# Reading a Modelled Interface: Acyl-CoA Thioester Hydrolase and an 82-Residue Minibinder

The target is an acyl-CoA thioester hydrolase from Caldanaerobius, or possibly one domain of it.

Target sequence: MHTTKVRVRYAETDQMGVAYNVNYFIWFEVGRTEYMRDINIPYSLLEKKGIFMPVVENHCRYIKPALYDQLLTINTKITELRAASIKFQYEILDGEELLAEGYVKLAFTDKNMRPINMKKMYADLWEILDKYCEDDE

Starting minibinder: MRVTRKMEFKSNKFTAEFIFKLDEDSAPLVVRYTMEFEASQLKYFKAQRKSIRKQLRELARRLTFDYFFGDEEEEEEEEEEE

Predicted complex (target, then binder):
Amino acid sequence: MHTTKVRVRYAETDQMGVAYNVNYFIWFEVGRTEYMRDINIPYSLLEKKGIFMPVVENHCRYIKPALYDQLLTINTKITELRAASIKFQYEILDGEELLAEGYVKLAFTDKNMRPINMKKMYADLWEILDKYCEDDE
Amino acid sequence: MRVTRKMEFKSNKFTAEFIFKLDEDSAPLVVRYTMEFEASQLKYFKAQRKSIRKQLRELARRLTFDYFFGDEEEEEEEEEEE
Repeated sequence: MHTTKVRVRYAETDQMGVAYNVNYFIWFEVGRTEYMRDINIPYSLLEKKGIFMPVVENHCRYIKPALYDQLLTINTKITELRAASIKFQYEILDGEELLAEGYVKLAFTDKNMRPINMKKMYADLWEILDKYCEDDE
Repeated sequence: MRVTRKMEFKSNKFTAEFIFKLDEDSAPLVVRYTMEFEASQLKYFKAQRKSIRKQLRELARRLTFDYFFGDEEEEEEEEEEE
């Protein structure tokens, strides 16, 4: 499980200081991007190799509001790895208080949005990801 | 490229489906977003719903379409429900 911090910015909130719901998906992206960087497979490396990871499903369950100037904890883990796809799961917390949870599913594709078999074509990278894959229970 | 959007709100869930088609001969890429609200959070969704539809369209485009094509032009079709 990977942890990062994100400050809720003024531009991310409505007139009452409540974060727009769409920003939670951006915070998921921050968590996923920093996760991949910390395991030495940053998105830029994958893209140089011709590997792209478009989002195909994004799900957020909103439990409590995120408010302007809160310092959020974004917990990220890999919970499913397939030959041509990967799933990350998330929690967003303010201190110990759970604000939201969710997941993202991404495909592994070439530059033309065609699925690639990561397990066969990039076995070394796939094995690294598989090592970090966790049980979501 | 063509983008079809379908958006629906039922009960406690807002769903949006985006269908990206590169050209007439390519298989479409289907992208689904789901916002699921605990009961106490529905008021924030309702207060933000106009902005959410617009912002979600832009985010889906950025995380899927712009990832491949950047500034390329796209055609859009919209369907609304309930």

Every structure and every effect on binding described here comes from computer prediction, a reasonable guess at best, and nothing was measured in a lab.

## Strand 3 and the helix, around Phe25, Asn58 and Val55

The first mutant combined Y33F, in the binder's third strand, with F68W, near the end of its long helix. The modelled interaction held about level, so the start remained the current lead. Tyr33 had lain against the target's Phe25 and Asn58, and Phe33 did the same without its hydroxyl. Phe68 had touched Pro54, Lys111 and Met113; Trp68 kept Met113, reached Phe52 and let go of the other two. One large aromatic ring probably stood in for another.

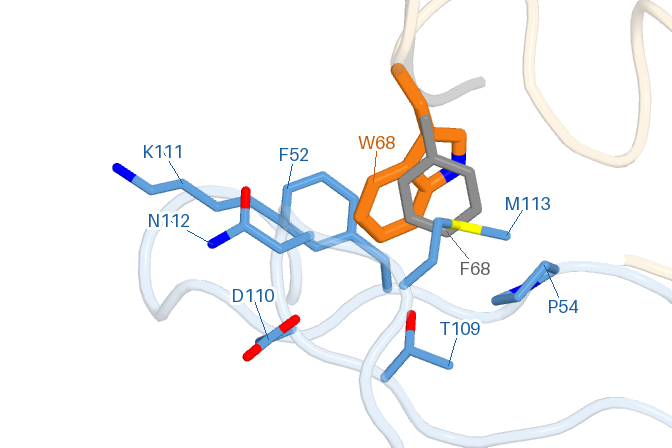
Close-up of F68W, with the old side chain in gray, the new one in orange and the target's Phe52, Pro54, Thr109, Asp110, Lys111, Asn112 and Met113 in blue. Only one of the repeated predictions is pictured each time, with dashes for its possible hydrogen bonds; only those that persist from model to model count as bonds in the text.

Y33F came back in the next mutant, this time with A47R in the middle of the helix. The modelled interaction got plainly stronger, and both replacements were carried forward. Phe33 again rested on Phe25 and Asn58. Ala47 had made no steady contact with the target, whereas Arg47 formed a salt bridge with the target's Asp14 and lay along Met16. That pairing of opposite charges is the likeliest source of the predicted gain, since Y33F had brought no visible benefit beside F68W, but A47R was never tried alone.

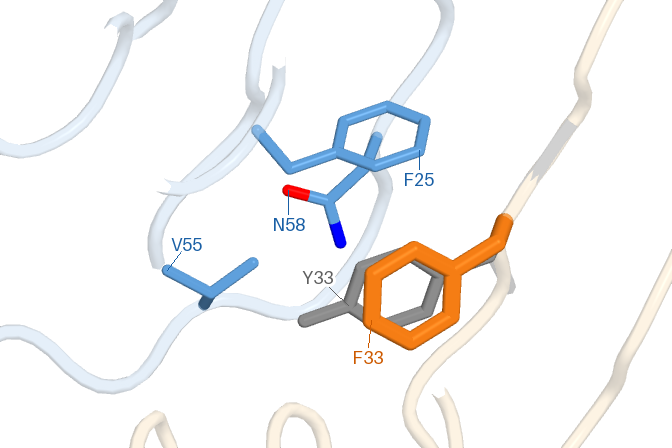
Close-up of Y33F, with the target's Phe25, Val55 and Asn58.

On this new lead, S51H and L63V changed two helix positions. The modelled interaction stayed about the same, and neither replacement was kept. His51 still packed against the target's Tyr20, as Ser51 had, and Val63 still met Val55. The likely reason for the small effect at position 63 is that valine, though shorter than leucine, is just as greasy.

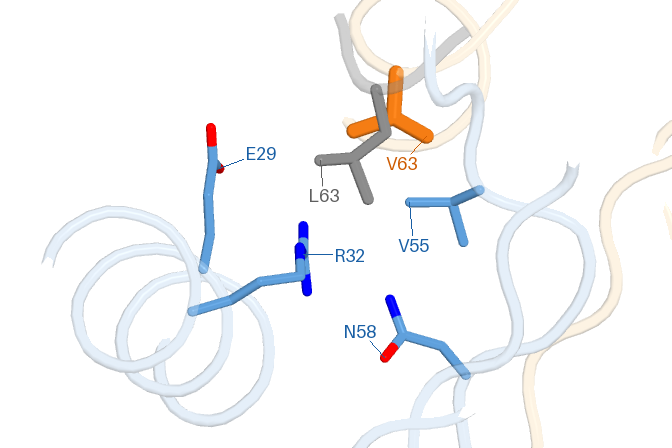
Close-up of L63V, with the target's Glu29, Arg32, Val55 and Asn58.

## Strand 3 alongside Glu57, His59 and Arg61

The following mutant paired T34I, in strand 3, with Y67Q, late in the helix. There was no real change in the modelled interaction, and the lead stood. Residue 34 joins the target's strand through backbone hydrogen bonds with Asn58 and Cys60, and these survived. Ile34 also covered Glu57 as well as His59, while the binder's Arg32 picked up a salt bridge with Glu57. Gln67, however, kept only a faint touch on Phe52, where Tyr67 had packed against Phe52, Met53 and Pro54 and hydrogen-bonded to the backbone of Met53. A gain at one end may have hidden a loss at the other, though the pair cannot show it.

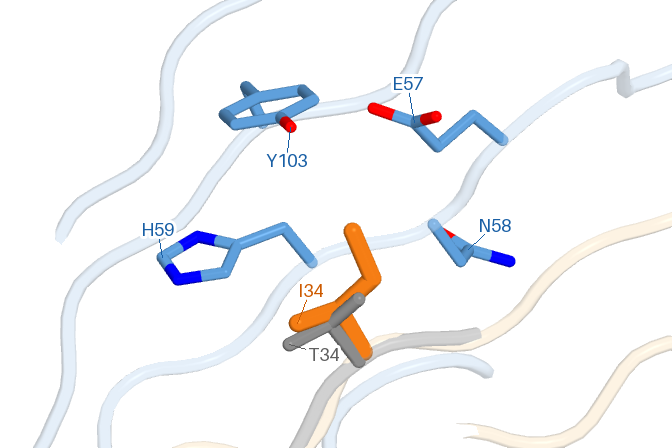
Close-up of T34I, with the target's Glu57, Asn58, His59 and Tyr103.

E36D and F45Q came next, one in strand 3 and one in the helix. Once more the modelled interaction was roughly unchanged, and the lead stayed as it was. Glu36 had hydrogen-bonded to the target's His59; Asp36 did not, probably because its side chain is shorter. It still lay against Arg61 and kept its backbone bonds with Cys60 and Tyr62. Position 45 only grazed Asn21 before and after, so it offered little to win or lose.

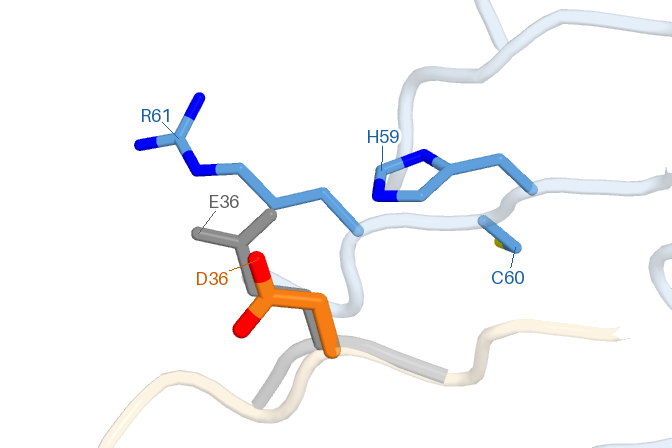
Close-up of E36D, with the target's His59, Cys60 and Arg61.

Two neighbors in strand 3 then changed together: V31S and R32K. The modelled interaction came out about even, and the lead was retained. Val31 had made only light contact with Val55, Val56 and Asn58, while Ser31 hydrogen-bonded to the backbone of Val55. Lys32 preserved the backbone pairing with Val56 and Asn58, although one extra backbone bond to Asn58 disappeared. Since strand pairing runs through the backbone, it can plausibly outlast a change of side chain.

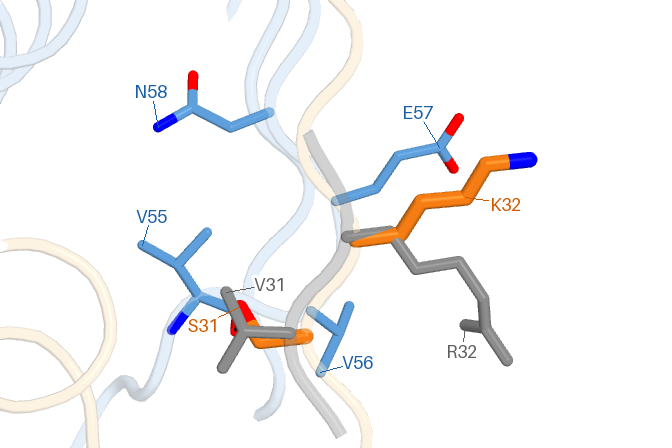
Close-up of V31S and R32K, with the target's Val55, Val56, Glu57 and Asn58.

## The Tyr20 to Val22 stretch and the Met113 end

L29G, in strand 3, was joined by Q55N, in the helix. The modelled interaction was again about the same, and the lead did not change. Gly29 has no side chain, so Leu29's packing on the target's Met113 shrank to a graze, but the binder's Phe20 and Leu22 moved into contact with Met113, which may have made up for it. Asn55 gave up Tyr20, held on to Val22 and gained a hydrogen bond to Asn21.

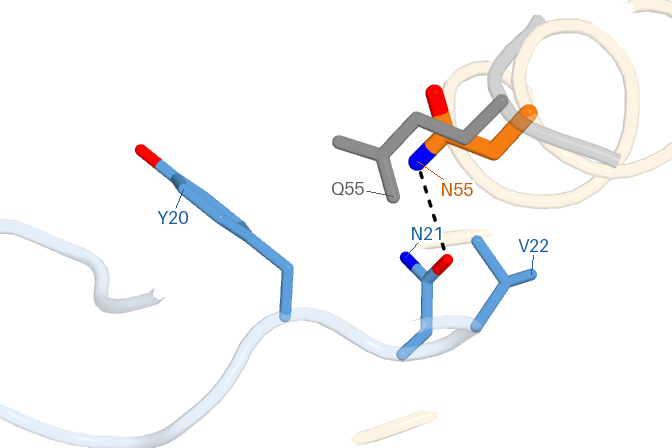
Close-up of Q55N, with the target's Tyr20, Asn21 and Val22.

The next mutant carried E38R, in the loop after strand 3, and F68E, in the helix. The modelled interaction got weaker, and the lead was kept. Glu38 had formed a salt bridge with the target's Arg61. Arg38 lost it, as expected when two positive charges face each other, though its backbone bonds with Tyr62 remained. Glu68 lost every steady contact that Phe68 had made with Phe52, Pro54, Lys111 and Met113. Either replacement could account for the predicted drop, and the pair does not separate them.

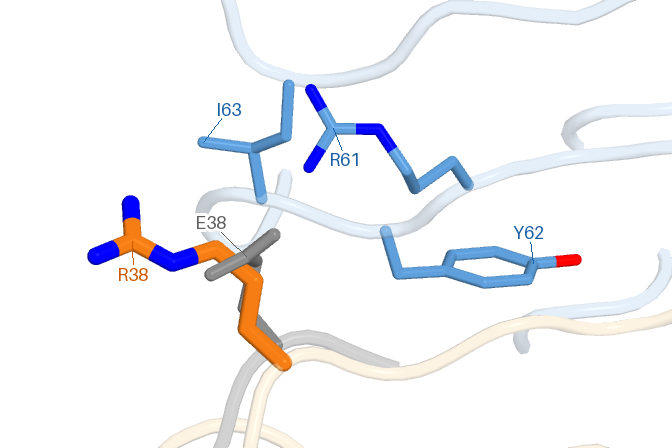
Close-up of E38R, with the target's Arg61, Tyr62 and Ile63.

M1G, at the start of the first strand, was tested with Q55E. This too weakened the modelled interaction, and the lead held its place. Residue 1 made no steady contact with the target either way, so suspicion falls on Q55E, without proof. Glu55 stayed on Val22 but lost Tyr20, and the binder's Ser51 lost Tyr20 as well. Asn55 had also given up Tyr20 with no predicted penalty, so the negative charge is a likelier culprit than the missing contact.

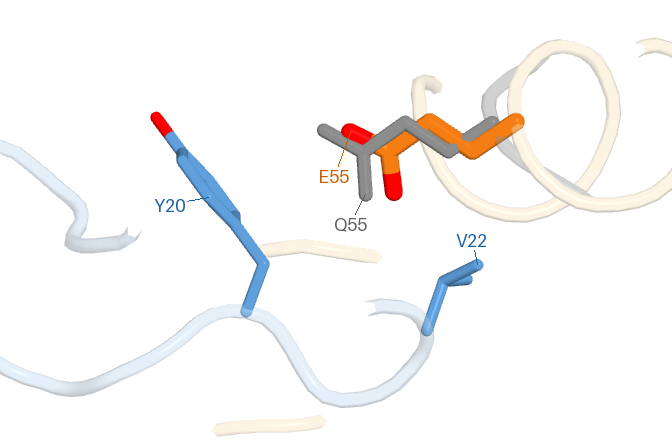
Close-up of Q55E, with the target's Tyr20 and Val22.

T64I and F69V both fell near the end of the helix. The modelled interaction barely moved, and the lead went on unchanged. Thr64 had scarcely touched the target's Val55, and Ile64 scarcely touched Met113. Val69 no longer reached Met113, where Phe69 had packed, but the binder's Tyr67 now did. That substitution of one aromatic contact for another may explain the even result.

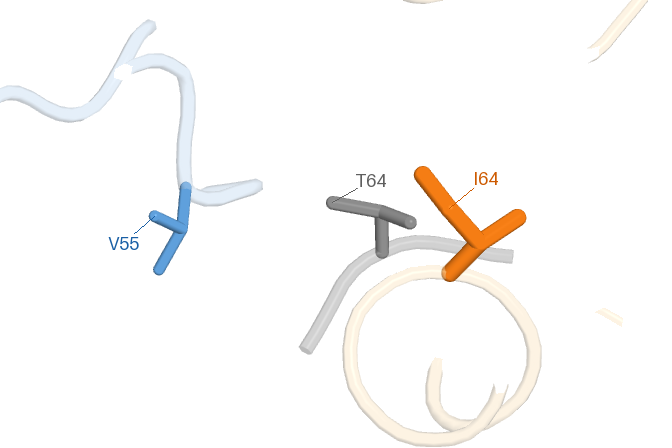
Close-up of T64I, with the target's Val55.

## The charges at Arg61 and Asp14, and the patch at Phe25

E38G and R47G stripped two charged side chains at once, one from the loop and one from the helix. The modelled interaction became weaker, and the lead survived. Glu38's salt bridge with the target's Arg61 vanished, as did Arg47's with Asp14 and its packing on Met16. Glycine has no side chain with which to replace them. Gly38 kept the backbone bonds with Tyr62, which evidently were not enough in the model. How the predicted loss divides between the two sites is unknown.

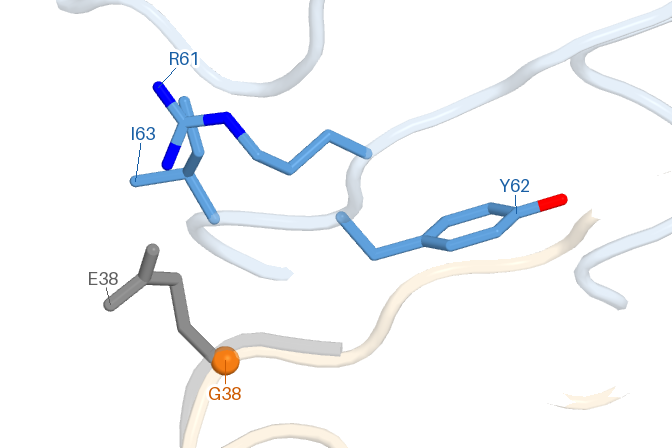
Close-up of E38G, with the target's Arg61, Tyr62 and Ile63.

Then came F33D in strand 3 with L56M in the helix. The modelled interaction weakened, and the lead was not replaced. Asp33 gained a hydrogen bond to the target's Asn58 but abandoned Phe25, and Met56 lost Phe25 too while keeping Val22. A charged group is a poor match for a greasy aromatic ring, which probably mattered at position 33; the share owed to L56M remains open.

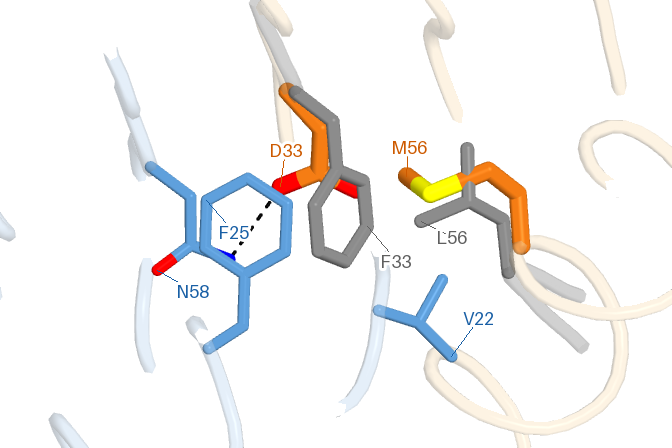
Close-up of F33D and L56M, with the target's Val22, Phe25 and Asn58.

F37Q, in strand 3, and Q48H, in the helix, formed the next pair. Here again the modelled interaction got weaker, and the lead stayed. Gln37 swapped packing on the target's Asn21 for a hydrogen bond to it and still touched Tyr62. His48 kept its hydrogen bond to Asp14 but lost those to the backbone of Val18, Ala19 and Asn21, along with its packing on Tyr20. Those lost bonds are a reasonable suspect, although F37Q may have contributed.

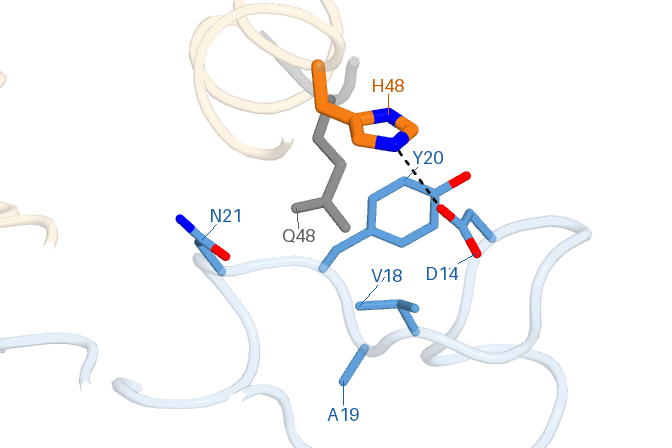
Close-up of Q48H, with the target's Asp14, Val18, Ala19, Tyr20 and Asn21.

## Strand 3 at Glu57 and the helix facing Tyr20

T34I returned, now with S51K in the helix. The modelled interaction got plainly stronger, and both replacements joined the lead. Ile34 again covered Glu57 and His59, and Arg32 again formed its salt bridge with Glu57. Lys51 packed against Tyr20, as Ser51 had. The opposite charges of Arg32 and Glu57 may have helped, but the same bridge had appeared beside Y67Q without a net gain. Either Y67Q had masked it or S51K supplied the difference; the contacts do not settle which.

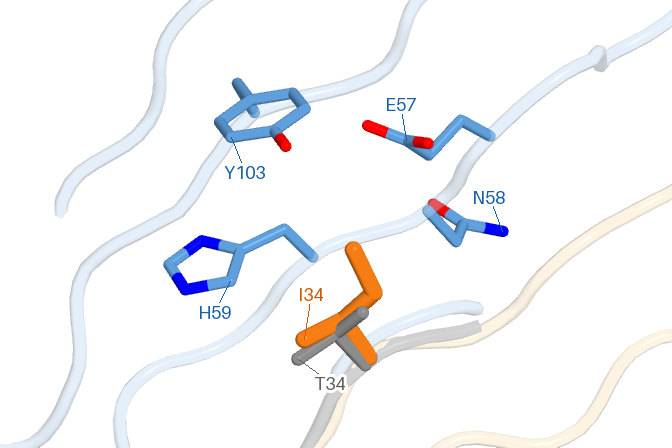
Close-up of T34I, with the target's Glu57, Asn58, His59 and Tyr103.

From this lead, V31A in strand 3 was combined with Q41E at the start of the helix. The modelled interaction weakened, and neither was kept. Ala31 only skimmed Val55 and Val56, where Val31 had packed on Val55. Glu41 still lay against Tyr62, Ile63 and Lys64, and added Pro65, but lost Gln41's hydrogen bond to the backbone of Ile63. Losing the neutral amide that made this bond is one plausible reason; the smaller side chain at position 31 could be another factor.

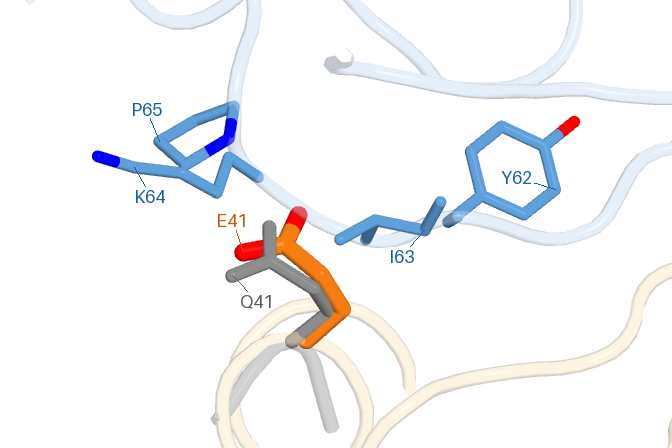
Close-up of Q41E, with the target's Tyr62, Ile63, Lys64 and Pro65.

Y44N and Q48N changed two helix positions together. The modelled interaction was about level, so the lead remained. Asn44 kept Val18 but let go of Pro65. Asn48 held its hydrogen bond to Asp14 and its packing on Tyr20, losing only the bond to the backbone of Val18. Asparagine carries the same amide group as glutamine, which probably softened the change.

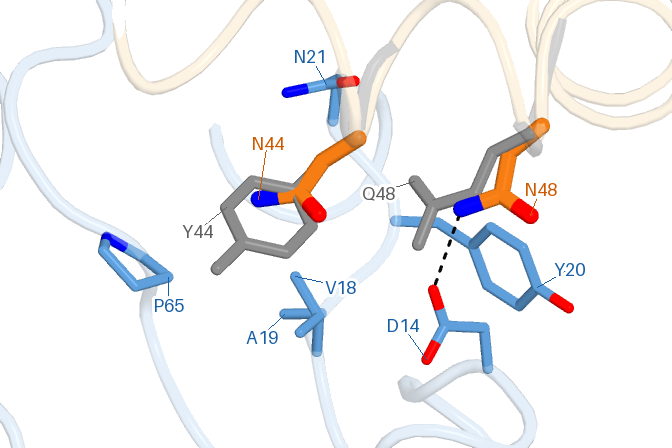
Close-up of Y44N and Q48N, with the target's Asp14, Val18, Ala19, Tyr20, Asn21 and Pro65.

## The whole complex

The best design overall was therefore the lead carrying Y33F, A47R, T34I and S51K. Its modelled interaction was much stronger than that of the starting minibinder.

Best design: MRVTRKMEFKSNKFTAEFIFKLDEDSAPLVVRFIMEFEASQLKYFKRQRKKIRKQLRELARRLTFDYFFGDEEEEEEEEEEE

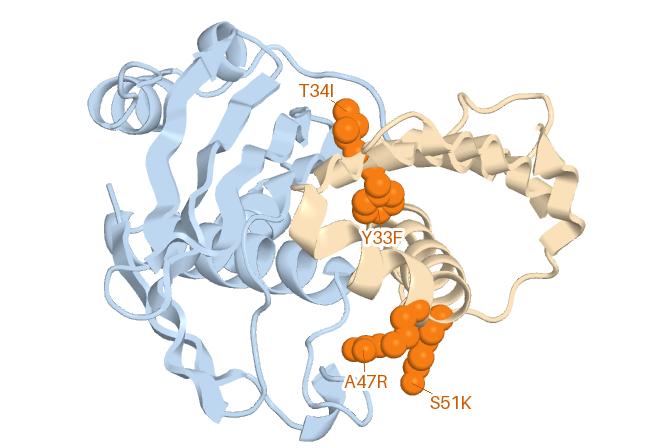
The whole final complex, with the target in pale blue, the binder in pale orange and the side chains that differ from the start as orange spheres.

## What this target wants from a binder

The predictions favor a strand that pairs with the target's Val56 to Tyr62 through its backbone, with a helix covering Tyr20, Val22 and Phe25. On the strand, position 33 suits an aromatic side chain against Phe25; aspartate there went with a weaker prediction, alongside L56M. Isoleucine at 34 is favored together with lysine at 51, their separate shares unknown.

Charges seem to work best opposite their partners. Arginine at 47 faces the target's Asp14, and glutamate at 38 faces Arg61. Both mutants that removed Glu38 were predicted weaker, though each also lost another contact-making side chain.

Along the helix, neutral amides look preferable at 41 and 55, where the mutants with glutamate fared worse. Position 48 accepted asparagine but not, in its one pairing with F37Q, histidine. Position 68 wants a large aromatic: tryptophan was tolerated, while glutamate appeared in a weaker mutant.

Other places seem more forgiving, at least in the pairs tried: aspartate at 36, serine at 31, glycine at 29, and valine at 63 or 69 left the prediction about level. What the predictions advise avoiding is a charge set against the greasy patches, a like charge facing Arg61, and the loss of several anchoring side chains at once.